The target is a bacterial YcfA family protein.

Target sequence: MSQADKLLAKILSGTSDKNIAFEQLCQLLIKLGFDERIRGSHHIYTKDGIEEILNLQPKQGKAKAYQVKQVREVILKYELGEQDESAL

Starting nanobody, numbered sequentially along the chain: QGQLVESGGGLVQPGGSLRLSCADAGDNLGLYATAWYRQAPGKERELVARIGIIGKINYADFVKGRFTISRDNAKSTLYLQMNSLKPEDTAMYYCARRASFDSSIAYWGQGTRVTVSA

All structures and binding outcomes here are computational predictions, not measurements.

## Step 1: D102S

D102, in the binder's CDR3, only grazes target Q83. Mutating it to serine is predicted to be deleterious, and the starting sequence remains the working design. The variant has no reliable pose, and so light a contact does not explain the loss.

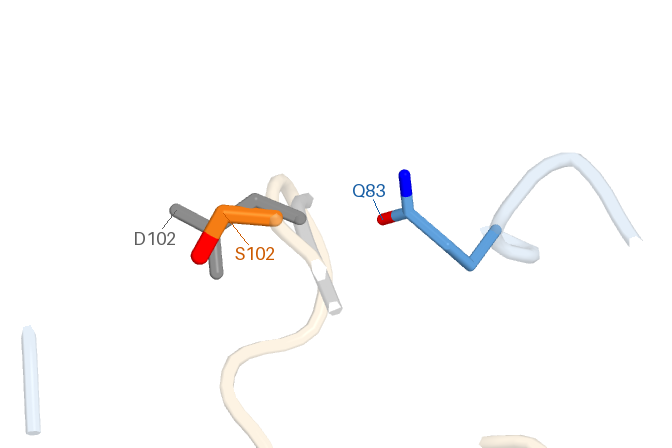
D102S beside target Q83, with the old side chain gray, the new one orange and target residues blue. Each close-up shows one of several predicted models, with close polar atoms joined by dashes; only those that persist from model to model count as bonds in the text.

## Step 2: F101R

Arginine replaces the neighboring F101, which lies against target helix residues A4, D5, L8, L28, K31 and L32. The variant is predicted to bind worse and is dropped. It cannot be placed with confidence, probably because a charged group suits this leucine-rich patch poorly.

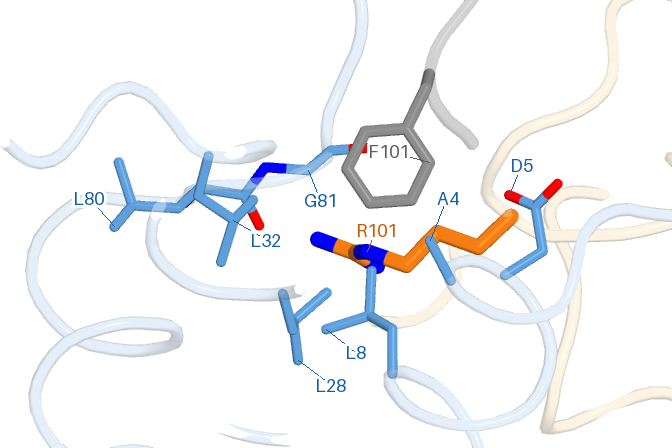
F101R overlaid on the earlier pose, near target A4, D5, L8, L28 and L32.

## Step 3: F101E/Y107L

The same phenylalanine becomes glutamate, while CDR3's Y107, which has no consistent target contact, becomes leucine. The pair is computed to be unfavorable. No convincing complex emerges. Burying a carboxylate among leucines is a likely cost, though Y107L may contribute.

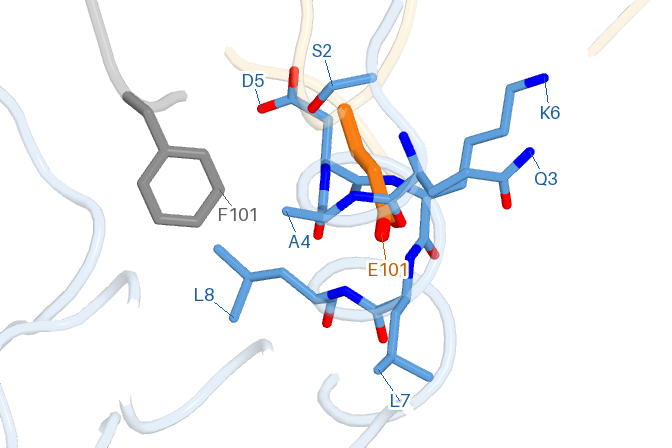
F101E overlaid on the earlier pose, near target residues S2 through L8.

## Step 4: L29H/F101S

Serine replaces the F101 ring, and histidine replaces L29, a CDR1 residue with no lasting hold on the target. This is predicted to be damaging, so the working design is unchanged. The binding mode is uncertain. Serine presumably leaves the hydrophobic patch uncovered, but its effect cannot be separated from that of L29H.

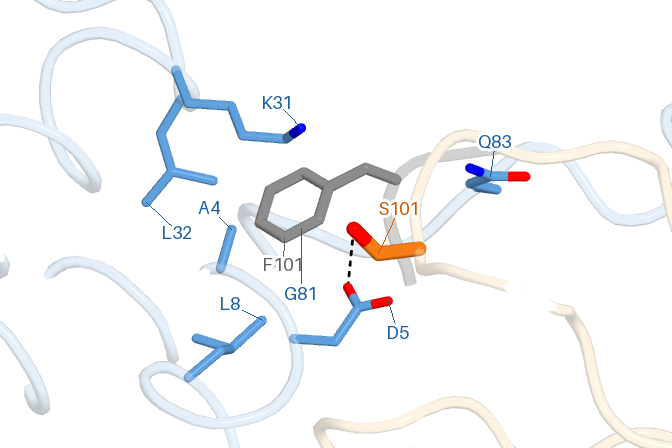
F101S with target A4, D5, L8, K31 and L32.

## Step 5: R50N

R50 in CDR2 rests against target E85 and forms a salt bridge with it. Asparagine here is predicted to be beneficial, and R50N joins the working design. N50 contacts target L88 instead, and binder S100 gains a hydrogen bond to target D5. The salt bridge may have been worth little, as exposed ones often are, and a shorter side chain may accommodate the target's C-terminal tail better.

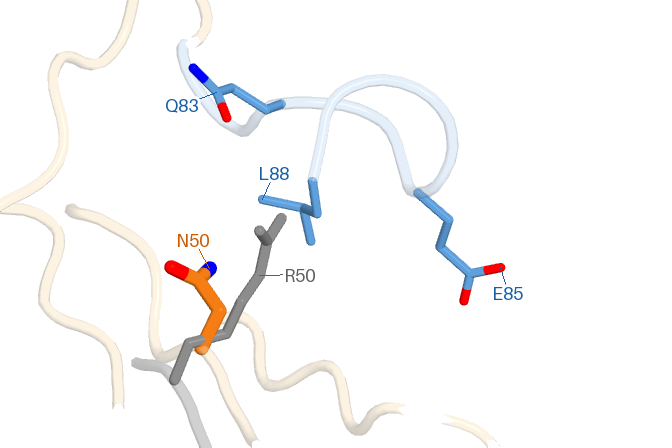
R50N with target Q83, E85 and L88.

## Step 6: L31W/G55R

Tryptophan replaces CDR1's L31, which touches target S13, and arginine replaces CDR2's G55, which makes a backbone hydrogen bond to target E82. The variant is predicted to bind more tightly, and both mutations are carried forward.

W31 spreads across target A9, L12 and S13. R55 keeps the backbone bond and adds a salt bridge to target E79. Nearby, binder K56 gains a backbone bond to target E82, while binder I53 leaves target A9. Broader helix coverage and charge pairing are both plausible reasons, and this step does not distinguish them.

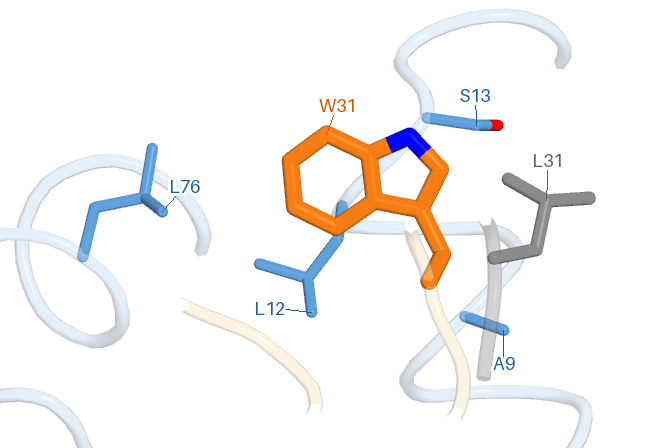
L31W with target A9, L12, S13 and L76.

## Step 7: G52K

G52 in CDR2 just brushes target E82. Lysine here is predicted to be strongly deleterious, so glycine stays. K52 leans on E82 and hydrogen-bonds to the backbone of target Q83, but binder I53, A99 and S100 lose hydrogen bonds to target E82, Q83 and D5, respectively. The added bulk probably pushes the target loop out of register.

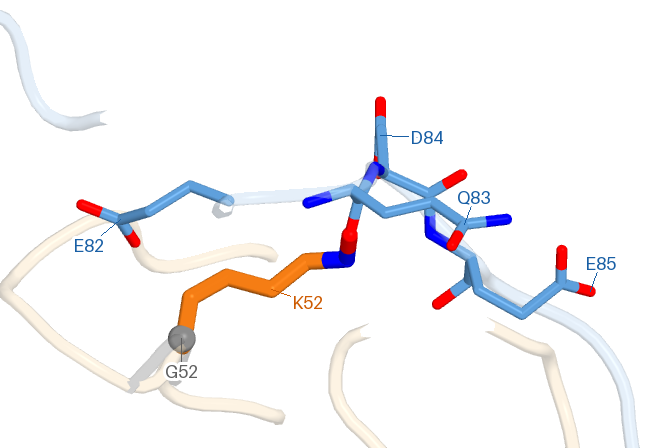
G52K with target E82, Q83, D84 and E85.

## Step 8: R98N/S100W

In CDR3, R98 lightly contacts target M1, Q83, A87 and L88, while S100 hydrogen-bonds to target D5 and Q83. With asparagine and tryptophan in their places, the nanobody is predicted to bind far worse. No dependable pose is found. An indole may be too large for the serine's site, although losing the arginine could matter as much.

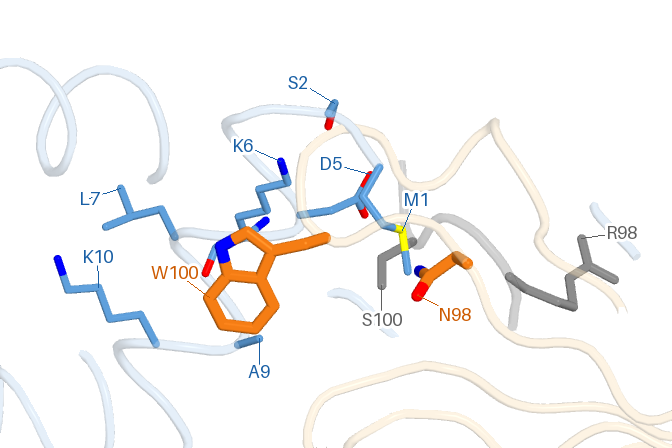
R98N/S100W overlaid on the earlier pose, near target M1, D5, K6 and A9.

## Step 9: F101R

Arginine is tried again at binder F101, which still sits against target L8, L28, L32 and their neighbors. In this background it is predicted to be severely damaging. Again the complex is poorly defined, suggesting that the gains elsewhere cannot substitute for the ring.

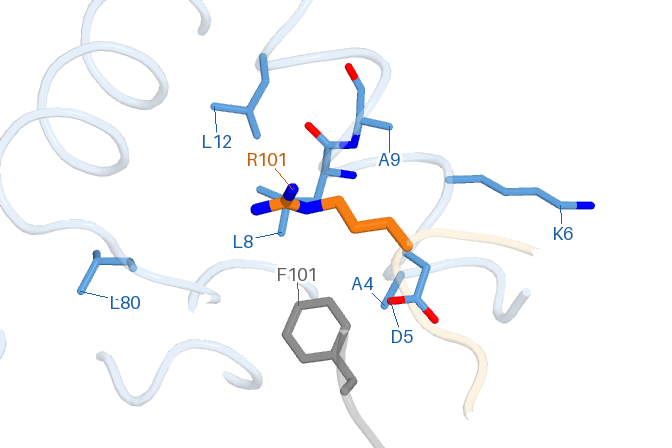
F101R overlaid on the earlier pose, near target A4, D5, L8, L12 and L80.

## Step 10: I54Y

I54 in CDR2 nestles against target I75, L76, E79 and E82, with a backbone bond to E82. Tyrosine is predicted to be neutral, and the working design keeps isoleucine. Y54 trades I75 and L76 for packing and a hydrogen bond at target L80, and binder S100 gains a bond to target G81. Several CDR2 backbone bonds to E82 disappear, so gains and losses seem to cancel.

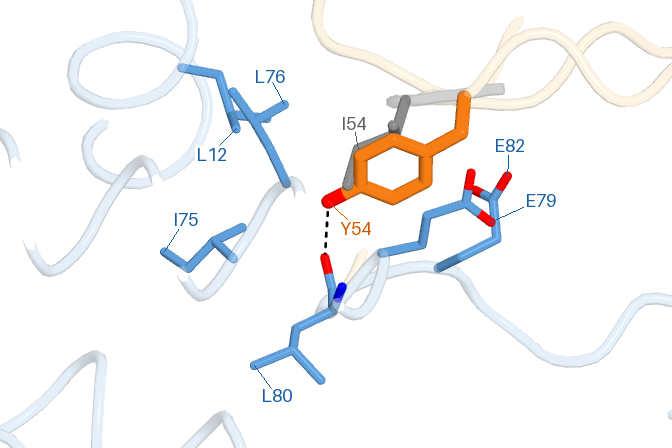
I54Y with target I75, L76, E79, L80 and E82.

## Step 11: R98Y

Binder R98, with its glancing contacts at both ends of the target chain, now changes alone, to tyrosine. The mutation is computed to be highly unfavorable and is discarded. There is no trustworthy pose, and the old contacts hardly explain so large an effect. Arginine may support the CDR3 conformation or complement the target's acidic tail.

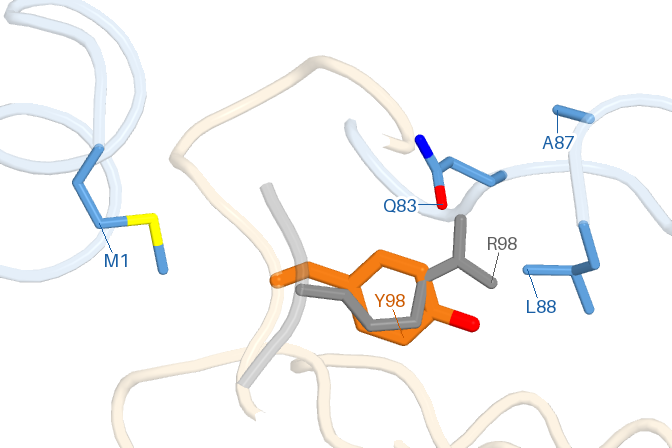
R98Y overlaid on the earlier pose, near target M1, Q83, A87 and L88.

## Step 12: S100T

Threonine adds a methyl group to binder S100, the hydrogen-bonding partner of target D5 and Q83. This is predicted to be advantageous and enters the working design. T100 retains the backbone bond to D5, loses the side-chain one and settles against target G81. Binder R98 also gains a hydrogen bond to the backbone of target A87. The small branched side chain probably fills a gap and steadies the loop.

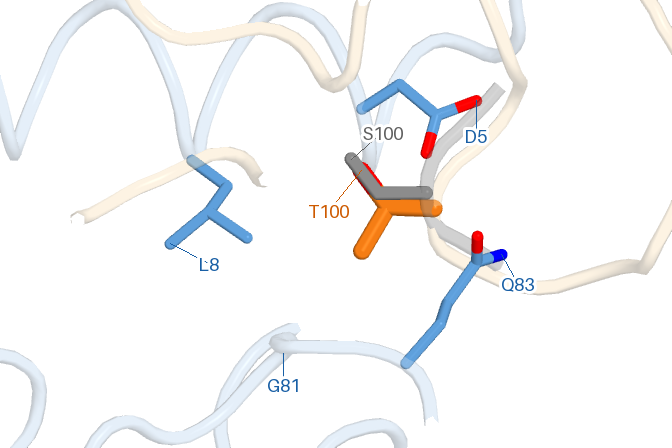
S100T with target D5, L8, G81 and Q83.

## Step 13: I54N/N58V

In CDR2, asparagine replaces I54 beside target I75 and L76, and valine replaces N58, which touches target L88. The variant is predicted to bind much more weakly. V58 reaches target E85 as well as L88, and N54 bonds to the backbone of target L80 but leaves I75. Binder W31, I53 and R55 each lose a contact too. A small polar residue at 54 may loosen the surrounding packing, though N58V could share the blame.

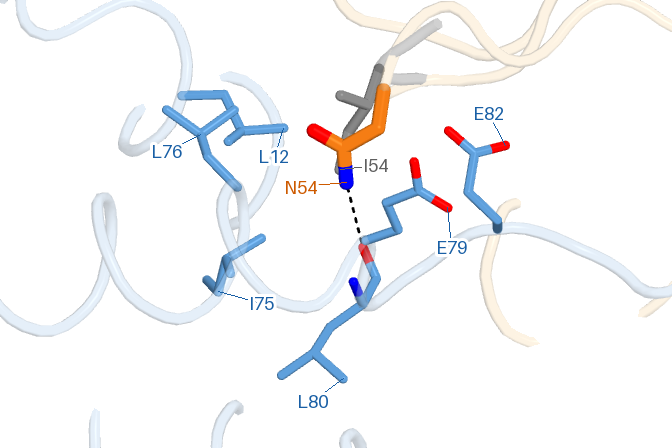
I54N with target I75, L76, E79, L80 and E82.

## Step 14: K56R

K56 in CDR2 lies along target E82, makes a backbone bond with it and hydrogen-bonds to the backbone of target Q83. Arginine is predicted to be beneficial and is kept. R56 preserves these contacts and adds a salt bridge to target E79, likely because its longer, broader side chain can reach more partners at once.

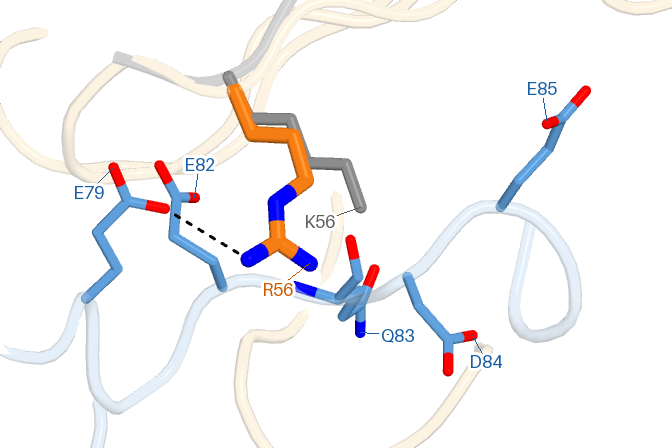
K56R with target E79, E82 and Q83.

## Step 15: R55F/R56N

Both binder arginines that pair with target E79 are replaced, by phenylalanine and asparagine. The result is predicted to be strongly damaging. F55 merely skims target E82, and N56 offers E79 a hydrogen bond in place of a salt bridge. Binder N58 gains a bond to target E85, while binder D102 loses one to target Q83. Removing positive charge from beside this acidic loop is the likeliest cause.

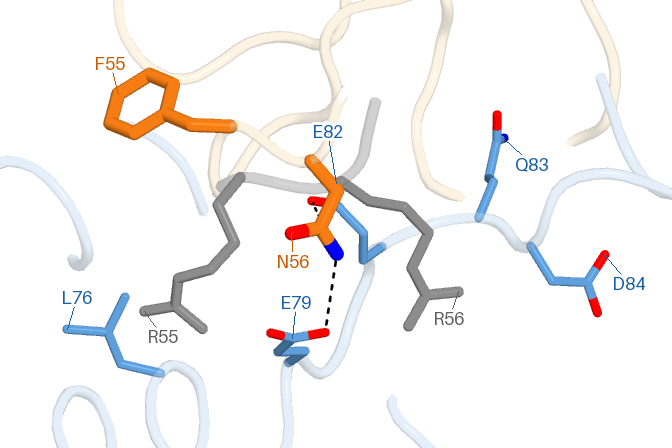
R55F/R56N with target L76, E79, E82 and Q83.

## Step 16: R55G/R97Y

Binder R55, which engages target L76, E79 and E82, reverts to glycine, and CDR3's R97, in marginal contact with target M1, becomes tyrosine. The pair is computed to be very unfavorable, so both arginines stay. G55 keeps only the backbone bond to E82, and Y97 finds no stable partner. Binder I53 and I54 gain contact with target L12, while binder W31 loses L76. This fits a useful role for R55, but does not isolate it.

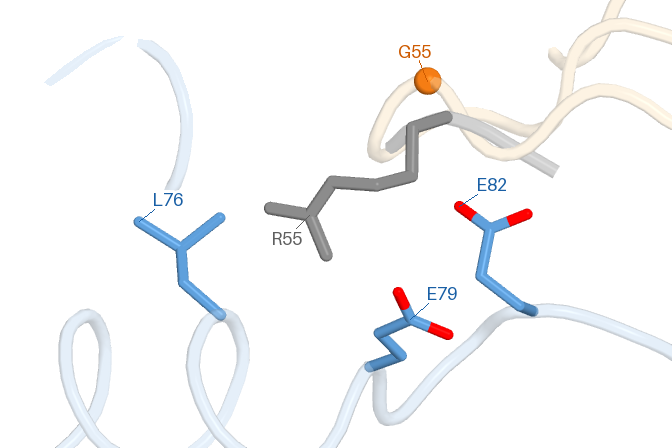
R55G with target L76, E79 and E82.

## Step 17: F101I

Isoleucine, also hydrophobic, replaces binder F101 on the target's leucine-rich patch. The variant is predicted to bind far worse. I101 still touches target A4, D5 and K31, but no longer reaches L8, L28 or L32. Hydrophobicity alone appears insufficient without the ring's length and shape.

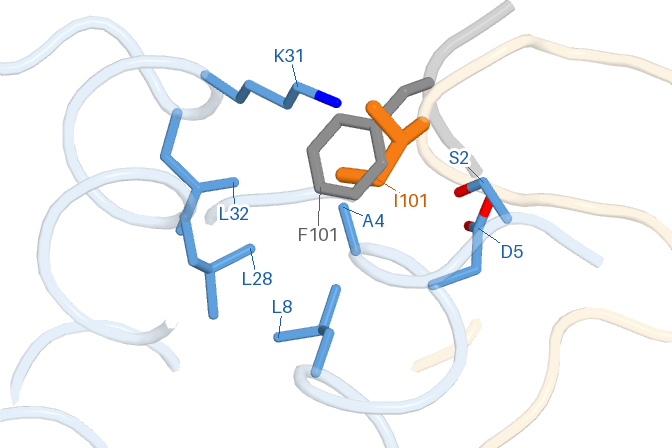
F101I with target A4, D5, L8, L28, K31 and L32.

## Step 18: I53H

I53 in CDR2 contacts target L8, G81 and E82, with a backbone bond to E82. Histidine is predicted to be tolerated, without clear gain, and is not adopted. H53 holds those contacts and adds a bond to the backbone of target L80. Losses in CDR3, including T100's contact with target G81, may offset this.

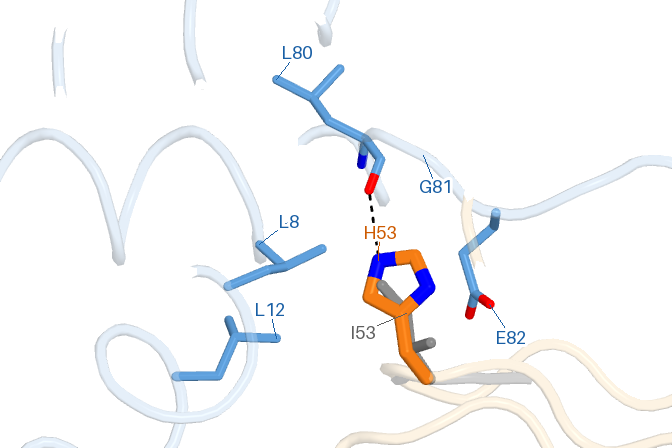
I53H with target L8, L80, G81 and E82.

## The final design and what the target favors

The best design carries L31W/R50N/G55R/K56R/S100T and is predicted to bind far better than the start, with a confidently modelled interface.

Final sequence: QGQLVESGGGLVQPGGSLRLSCADAGDNLGWYATAWYRQAPGKERELVANIGIIRRINYADFVKGRFTISRDNAKSTLYLQMNSLKPEDTAMYYCARRATFDSSIAYWGQGTRVTVSA

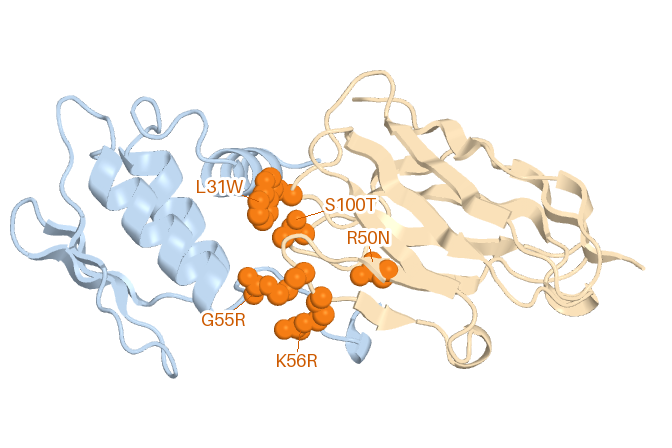
The final complex, with the target pale blue, the binder pale orange and side chains that differ from the start as orange spheres.

Against the target's helices, the predictions favor aromatic side chains. Binder F101 reaches target L8, L28 and L32, and every variant lacking it fares worse. Binder W31 covers target A9, L12, S13 and L76, though it is never tested alone.

Along the target's acidic C-terminal loop, they favor arginines at binder positions 55 and 56 to pair with E79, and backbone hydrogen bonds from CDR2 and CDR3 to E82 and Q83. Compact binder residues do well nearby: asparagine at 50, glycine at 52 and threonine at 100. Positions 53 and 54 are more permissive, accepting histidine and tyrosine respectively in place of isoleucine.

In the binder, the predictions argue against a charged or smaller residue at 101, a long side chain at 52, and stripping the positive charge from 55 and 56. They also favor keeping R98 and D102, whose replacement is costly even where their contacts look slight.